A serine on one of the surface helices of Amidohydrolase 2, from Gammaproteobacteria, is the most distinctive residue of this binding site. Both helices of a 68-residue minibinder meet it, as does the loop between them, and it makes hydrogen bonds through its backbone as well as its side chain. Nonpolar residues lie around it, with aspartates and arginines nearby. Every structure and binding effect described here is computed, and none is measured.

Target sequence: MKIIDPHLHLFNLAEGQYGWLQPENPPYWDDKPRICRDFSEQDLVLPSSVTLGGFVHIEAGFDNHNPWREIAWLEKACTTPLRTIGCVDLTLPKSAFDMQIAALTGYKSLVGVRHILDDDAIVLLSNAQVLQNLATLEKESLIFEAQFDANDSSAVDMFLRAMQRFPALNIALNHAGFPPPSGDENWKANGKKLASLPNLYVKASGWEMSDREFPLPTMADRIQSLVDTFGEDRVMLASNFPLTLFRTSYASLWQAYLSFDFPHAVQEKLCYQNACRFYRF

Starting binder: MALEDMDYDELEAEYRATRRELDRVKAEFVAFLDENGLGDAGPEAQEYRARQYGLRDRPREIDRLMHR

This is the structural model for those sequences.
Amino acid sequence: MKIIDPHLHLFNLAEGQYGWLQPENPPYWDDKPRICRDFSEQDLVLPSSVTLGGFVHIEAGFDNHNPWREIAWLEKACTTPLRTIGCVDLTLPKSAFDMQIAALTGYKSLVGVRHILDDDAIVLLSNAQVLQNLATLEKESLIFEAQFDANDSSAVDMFLRAMQRFPALNIALNHAGFPPPSGDENWKANGKKLASLPNLYVKASGWEMSDREFPLPTMADRIQSLVDTFGEDRVMLASNFPLTLFRTSYASLWQAYLSFDFPHAVQEKLCYQNACRFYRF
Amino acid sequence: MALEDMDYDELEAEYRATRRELDRVKAEFVAFLDENGLGDAGPEAQEYRARQYGLRDRPREIDRLMHR
Repeated sequence: MKIIDPHLHLFNLAEGQYGWLQPENPPYWDDKPRICRDFSEQDLVLPSSVTLGGFVHIEAGFDNHNPWREIAWLEKACTTPLRTIGCVDLTLPKSAFDMQIAALTGYKSLVGVRHILDDDAIVLLSNAQVLQNLATLEKESLIFEAQFDANDSSAVDMFLRAMQRFPALNIALNHAGFPPPSGDENWKANGKKLASLPNLYVKASGWEMSDREFPLPTMADRIQSLVDTFGEDRVMLASNFPLTLFRTSYASLWQAYLSFDFPHAVQEKLCYQNACRFYRF
Repeated sequence: MALEDMDYDELEAEYRATRRELDRVKAEFVAFLDENGLGDAGPEAQEYRARQYGLRDRPREIDRLMHR
């Protein structure tokens, strides 16, 4: 089976800043030291029956004031087919934002950007400057990585309102909006609302963020719910490596995904074809 | 009581109370924007934004203390 992993991070601690990995900075996870080390494409170890056909690197705090430095490093360091998502500040004045975009789009791997929303989703998406800069992403055909809690119905409602302004913007919902390991009715209801945006794709990943011991049967159930709600052409499986190490190895995660009871044609879509199309491999 | 003086159970209760209030302010702001327009930058909108930032920062500090 050939796969594309559309959501992972690699670290170069000698060259990058990674403020969020510092123990004095949030997040405050007891197990954070387990990922405070270098990670390269050599760490993406898969079962012998699985071939990594490419991956999408998502901004990881290498140098958020000079986000192009992360992309430059990745393009030199990686031999596996690579696409990158750069860090941006959507609150910048348009001229400064356009300069940031110009610097990033000078790199051949760059296909989109992320400004993490999280608890700031409503404040950011109601900001006139942010809305103006999102229009720039739409105009430039750049992917917007949307990370926020889909259990937050107010944030979902604001997100829908803002994204309806940008029908040609390609949007990837990070981590499926954090499906819970139990009590998923609110998440499912909000997922149905999100699915009304035909330009929204979903990355099913980051299970360790909700529960360091997220159960496999529940994971399979959540993926099936995403397929039912968004359709098999808009769902992608991803790892969130190296954070997946808080729960399981890279190889074990992909082995689990490939063991779930999906028709082979659907499994190829979830693990390869959808990401290949969306991220332009 | 200062957050540094709270025990784990007190911090957990304060975390939940702060999250509930943040959810309430978020819902009020969304309703405000429905009536006044997405992108509103007037003084009332800025007060809603300031309240949310304050309520977001407090759970972050509580989380730090609960895991120290």

The serine is the target's S126. Each round edits the parent, meaning the best design so far.

## Round 1: R49N/D63Q/R64H

R49N/D63Q/R64H, all in the binder's second helix, is strongly disfavored by the calculation. In the parent, R49 lies against target V123 and hydrogen-bonds to S126, while R64 rests on target Y28 and D63 grazes it. The variant cannot be placed reliably on the target. Asparagine may be too short to replace R49, though any of the edits could contribute.

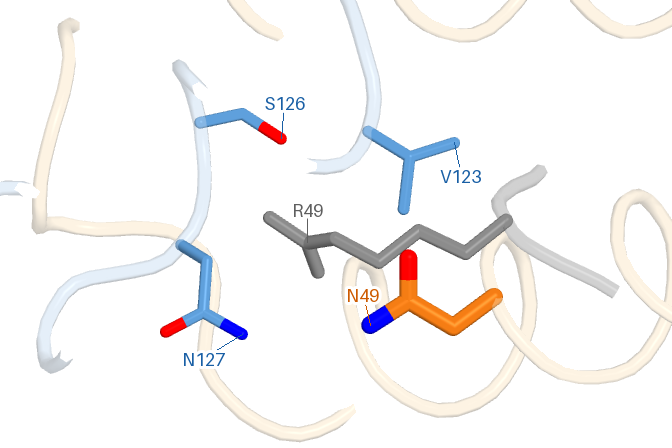
R49N, with the old side chain in gray, the new one in orange, and target V123, S126 and N127 in blue. The close-ups each come from a single predicted structure, whose polar contacts are dashed; the text goes by what most predictions agree on, which may be fewer bonds.

## Round 2: Y53F/R64D

The calculation disfavors Y53F/R64D. On the second helix, Y53 sits against target V123 and R64 against target Y28, but neither replacement holds a steady contact. Elsewhere, binder R19 loses its salt bridge to target D119 and G39 its backbone hydrogen bond to target S126, while the first helix gains contacts with target S154 and M158. The missing hydroxyl, the charge reversal or both may shift how the binder sits.

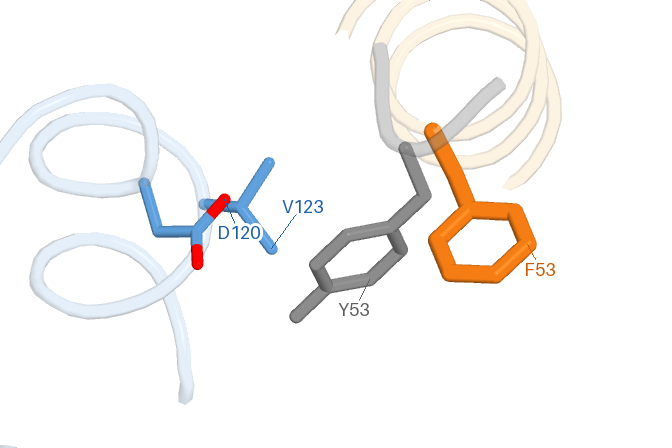
Y53F beside target D120 and V123.

## Round 3: G54A/M66Q

G54A/M66Q is favored and becomes the parent. Neither second-helix position makes lasting contact with the target before or after, so the contacts don't explain the gain. Alanine generally stabilizes a helix better than glycine, and glutamine suits an exposed surface, but their effects are not separated here.

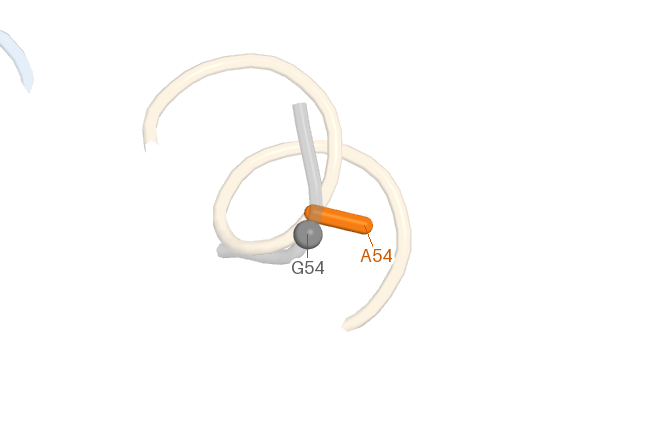
G54A, with no target residue close enough to draw.

## Round 4: L33R/D63E/H67R

L33R/D63E/H67R is disfavored by a wide margin. The parent's L33, on the first helix, leans on target M158. On the second, D63 meets target Y28, and H67 brushes target Y28 and D30. The variant has no dependable binding geometry. One plausible problem is that R33 brings positive charge to a nonpolar contact near target R161.

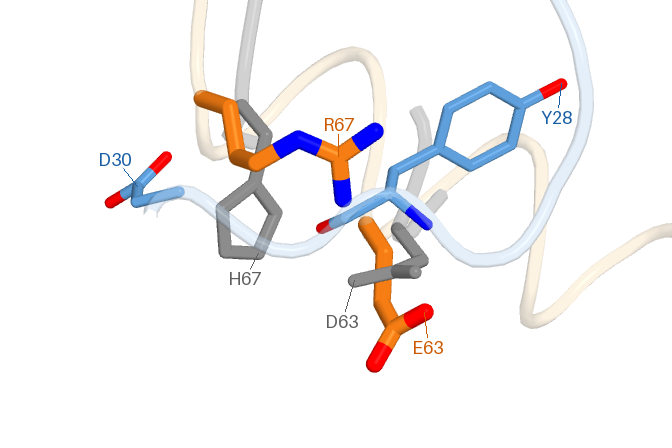
H67R and D63E, laid onto the parent's pose, with target Y28 and D30.

## Round 5: V30Y/D34Q

The first-helix pair V30Y/D34Q comes out disfavored. V30 fits against target I122 and S154, whereas the larger tyrosine leaves I122 and lies along S154, D157 and M158. D34's salt bridge with target R161 gives way to a glancing touch from neutral glutamine. Neighboring contacts rearrange too, with binder L38 losing target S126 and A162. Extra bulk and lost charge are both reasonable suspects.

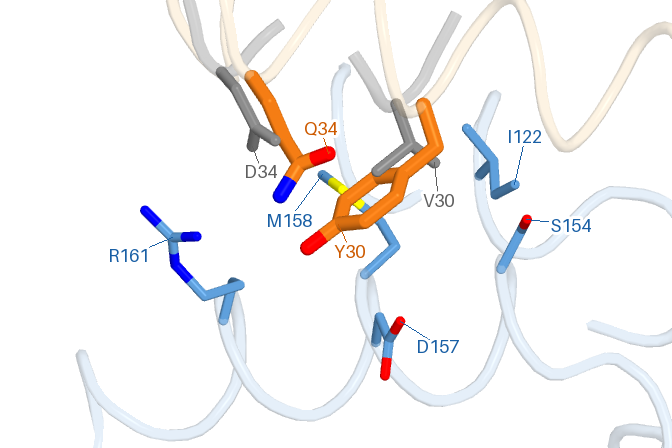
V30Y and D34Q among target I122, S154, D157, M158 and R161.

## Round 6: R56W/R64Y

The calculation heavily disfavors R56W/R64Y. From the second helix, R56 lies across target D119 and D120 and forms a salt bridge with the latter, while R64 touches target Y28. The new rings' contacts are unknown because the variant's placement is uncertain. Tryptophan cannot offer the aspartates a countercharge, which may be part of the cost.

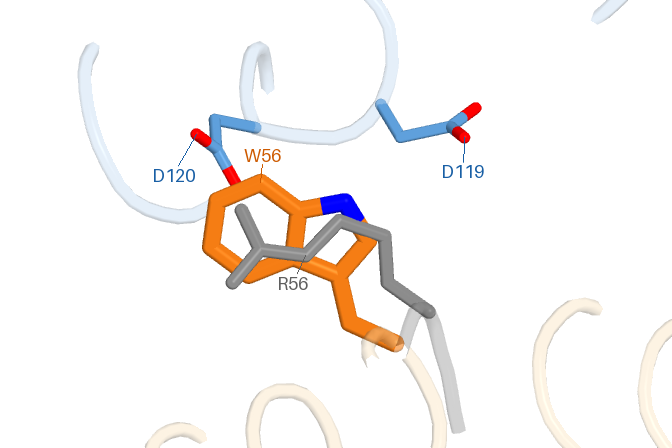
R56W next to target D119 and D120.

## Round 7: F29I/R49F

F29I/R49F, with an edit in each helix, is sharply disfavored. The parent's F29 covers target I122 and S126, and R49 hydrogen-bonds to that same serine while resting on target V123. No trustworthy complex emerges for the variant. A phenylalanine side chain cannot make arginine's hydrogen bonds, and isoleucine offers less surface than the ring it replaces, so either could be responsible.

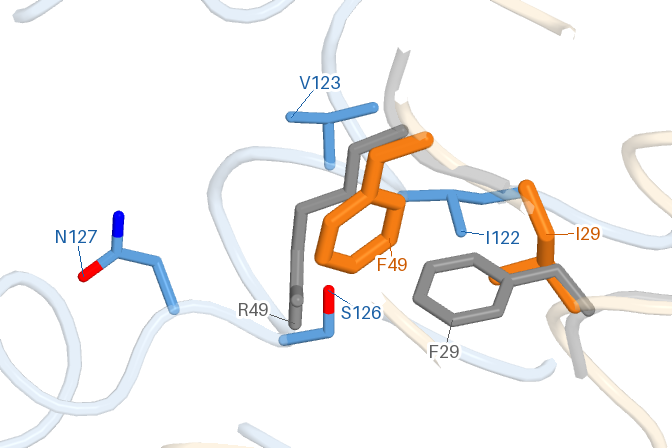
R49F and F29I, overlaid on the parent's pose, with target I122, V123, S126 and N127.

## Round 8: R60Q

R60Q is favored by the calculation and is carried forward. This second-helix arginine only skims target Y28, and the glutamine skims both Y28 and target P26. Binder L33 gains contact with target S126, while R56 loses its close packing against target D120. The gain belongs to this single edit, although such small shifts hardly explain it. A shorter, neutral side chain may suit this proline and tyrosine edge better.

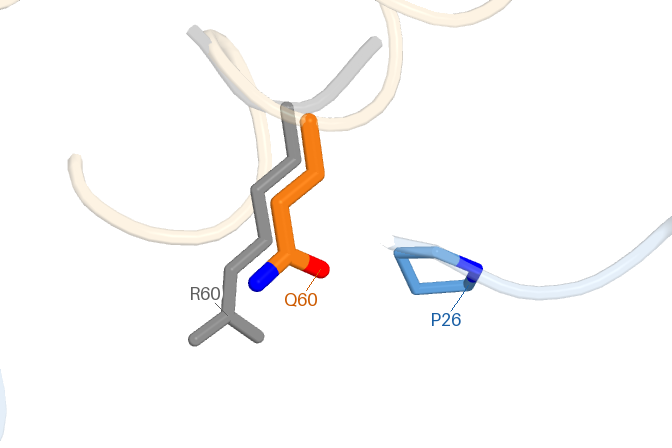
R60Q near target P26.

## Round 9: L22E/A27D/L33V

L22E/A27D/L33V, along the first helix, is strongly disfavored. In the parent, L22 lightly touches target D119 and A27 target S154. L33 nestles against target S126 and M158, with a backbone hydrogen bond to R161. The variant's position is too uncertain to read. Its new acids may be repelled by the target's aspartates, and valine may fall short of leucine's reach.

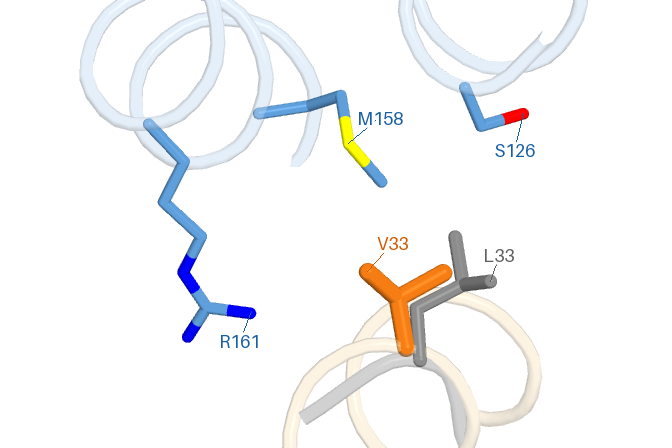
L33V with target S126, M158 and R161.

## Round 10: D40N

D40N is neither favored nor disfavored, so the parent stays. Aspartate and asparagine alike make only marginal contact with target S126 from the binder's loop. Binder V30 picks up target M158, and H67 lets go of target Y28. The charge at position 40 appears to matter little.

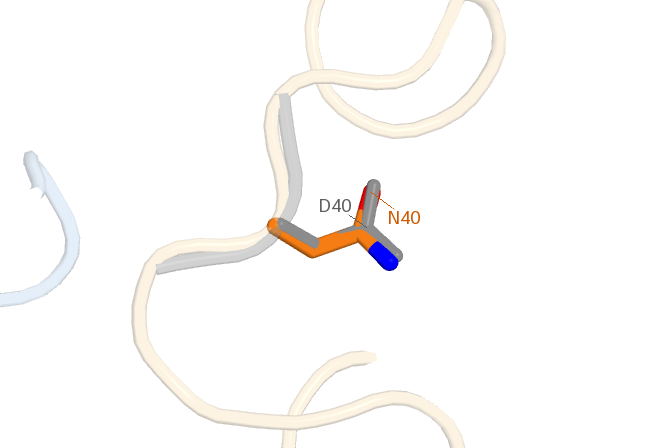
D40N, with no target residue near enough to show.

## Round 11: L33D/L38S

With L33D/L38S, the design is greatly disfavored. The loop residue L38 normally settles among target S126, L131, M158, A162 and R165, but serine reaches only S126. On the first helix, D33 keeps leucine's contact with target M158, loses S126 and forms a salt bridge with R161. The likely reading is that a new charge pair cannot repay so much lost nonpolar contact, though the cost cannot be divided between the edits.

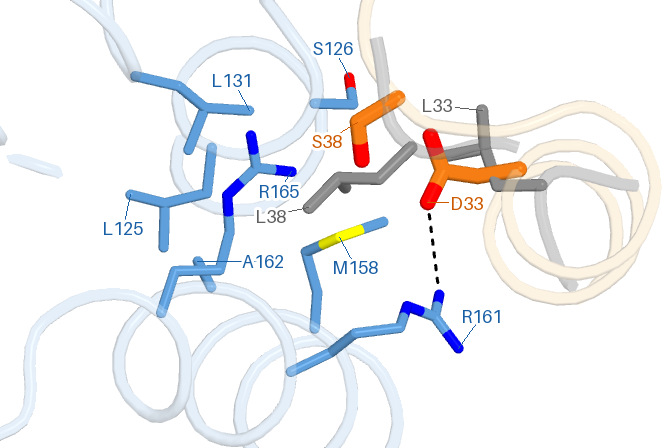
L38S and L33D with target L125, S126, L131, M158, R161, A162 and R165.

## Round 12: V30K

The calculation strongly disfavors V30K. Valine sits on the first helix against target I122 and S154, and with lysine there the binder finds no convincing placement. A long, charged side chain probably fits poorly in this partly nonpolar space. A preference for something compact would also agree with the V30Y/D34Q result.

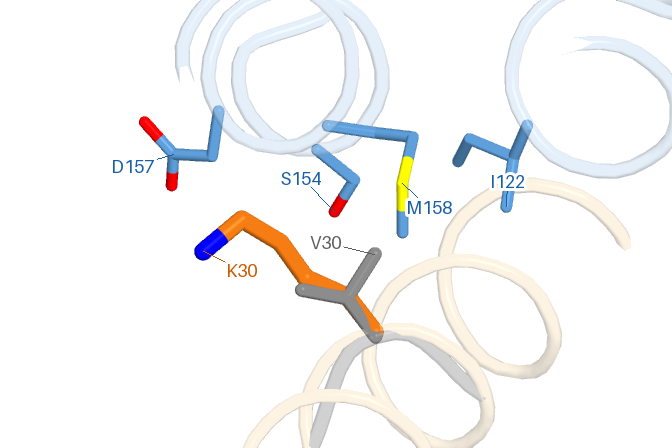
V30K, superimposed on the parent's pose, with target I122, S154, D157 and M158.

## Round 13: Y53R

Y53R is disfavored. The second-helix tyrosine presses against target V123, which arginine scarcely reaches. Binder R49 gains packing against target S126 as L33 loses it. Since phenylalanine also lost the V123 contact in Y53F/R64D, both the ring and its hydroxyl may help seat this residue.

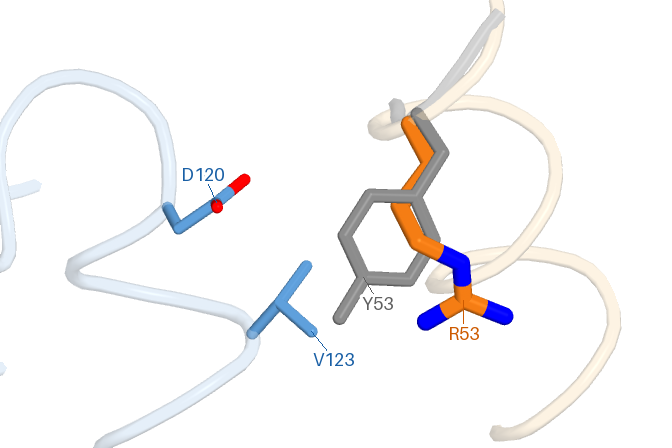
Y53R alongside target D120 and V123.

## Round 14: D40N/A41S/P59L

The calculation favors D40N/A41S/P59L, and the edits are kept. In the loop, N40 grazes target S126 as aspartate did, and position 41 has no stable contact either way. In the second helix, L59 just reaches target D119, where proline had no steady partner. Binder V30 also gains target M158.

D40N alone made little difference, even with that same M158 contact, which points toward the other edits or the combination. Removing a helix-disrupting proline is an attractive explanation, but it is not tested alone.

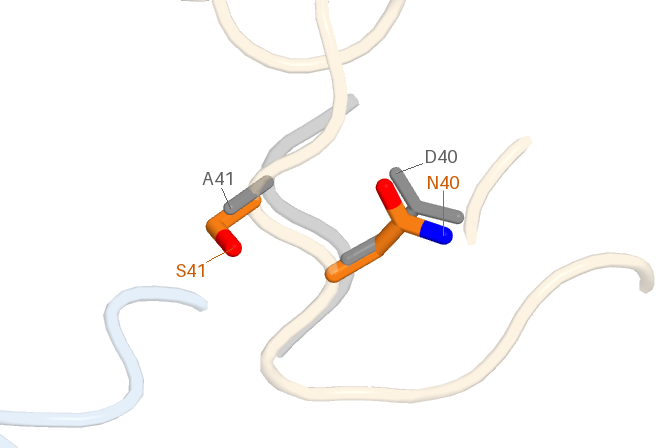
D40N and A41S, with no target residue within drawing distance.

## What this target wants

The best design comes from round 14 and carries D40N/A41S/G54A/P59L/R60Q/M66Q. It is strongly favored over the start, and its interface is predicted with confidence.

Final binder: MALEDMDYDELEAEYRATRRELDRVKAEFVAFLDENGLGNSGPEAQEYRARQYALRDRLQEIDRLQHR

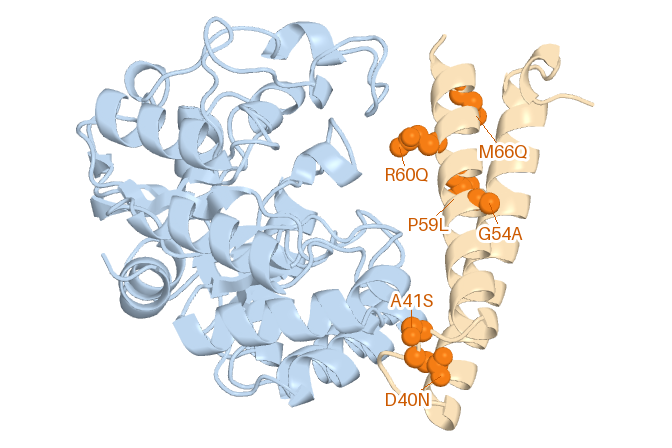
The final complex, with the target in pale blue, the binder in pale orange and side chains that differ from the start as orange spheres.

The predictions favor a nonpolar center on the binder: F29 against target I122 and S126, a compact V30 against I122, S154 and M158, and leucines at 33 and 38 around target M158. Target S126 takes hydrogen bonds from binder R49 and the G39 backbone, while a tyrosine at 53 covers target V123. Complementary charges surround this center, with binder R19, K26 and R56 facing the target's acidic D119, D120 and D152, and binder D34 facing target R161. Of these binder positions, only 30 and 53 are tested singly, so the rest are inferred from grouped edits or modelled contacts.

The favored edits leave all those residues in place. They lie at the rim or away from the target, and include a neutral glutamine at 60 and, as parts of larger changes, helix-friendly replacements for glycine and proline. The predictions argue against putting charge or extra bulk into the nonpolar center, shrinking its leucines, or giving up the arginines that reach target S126 and D120.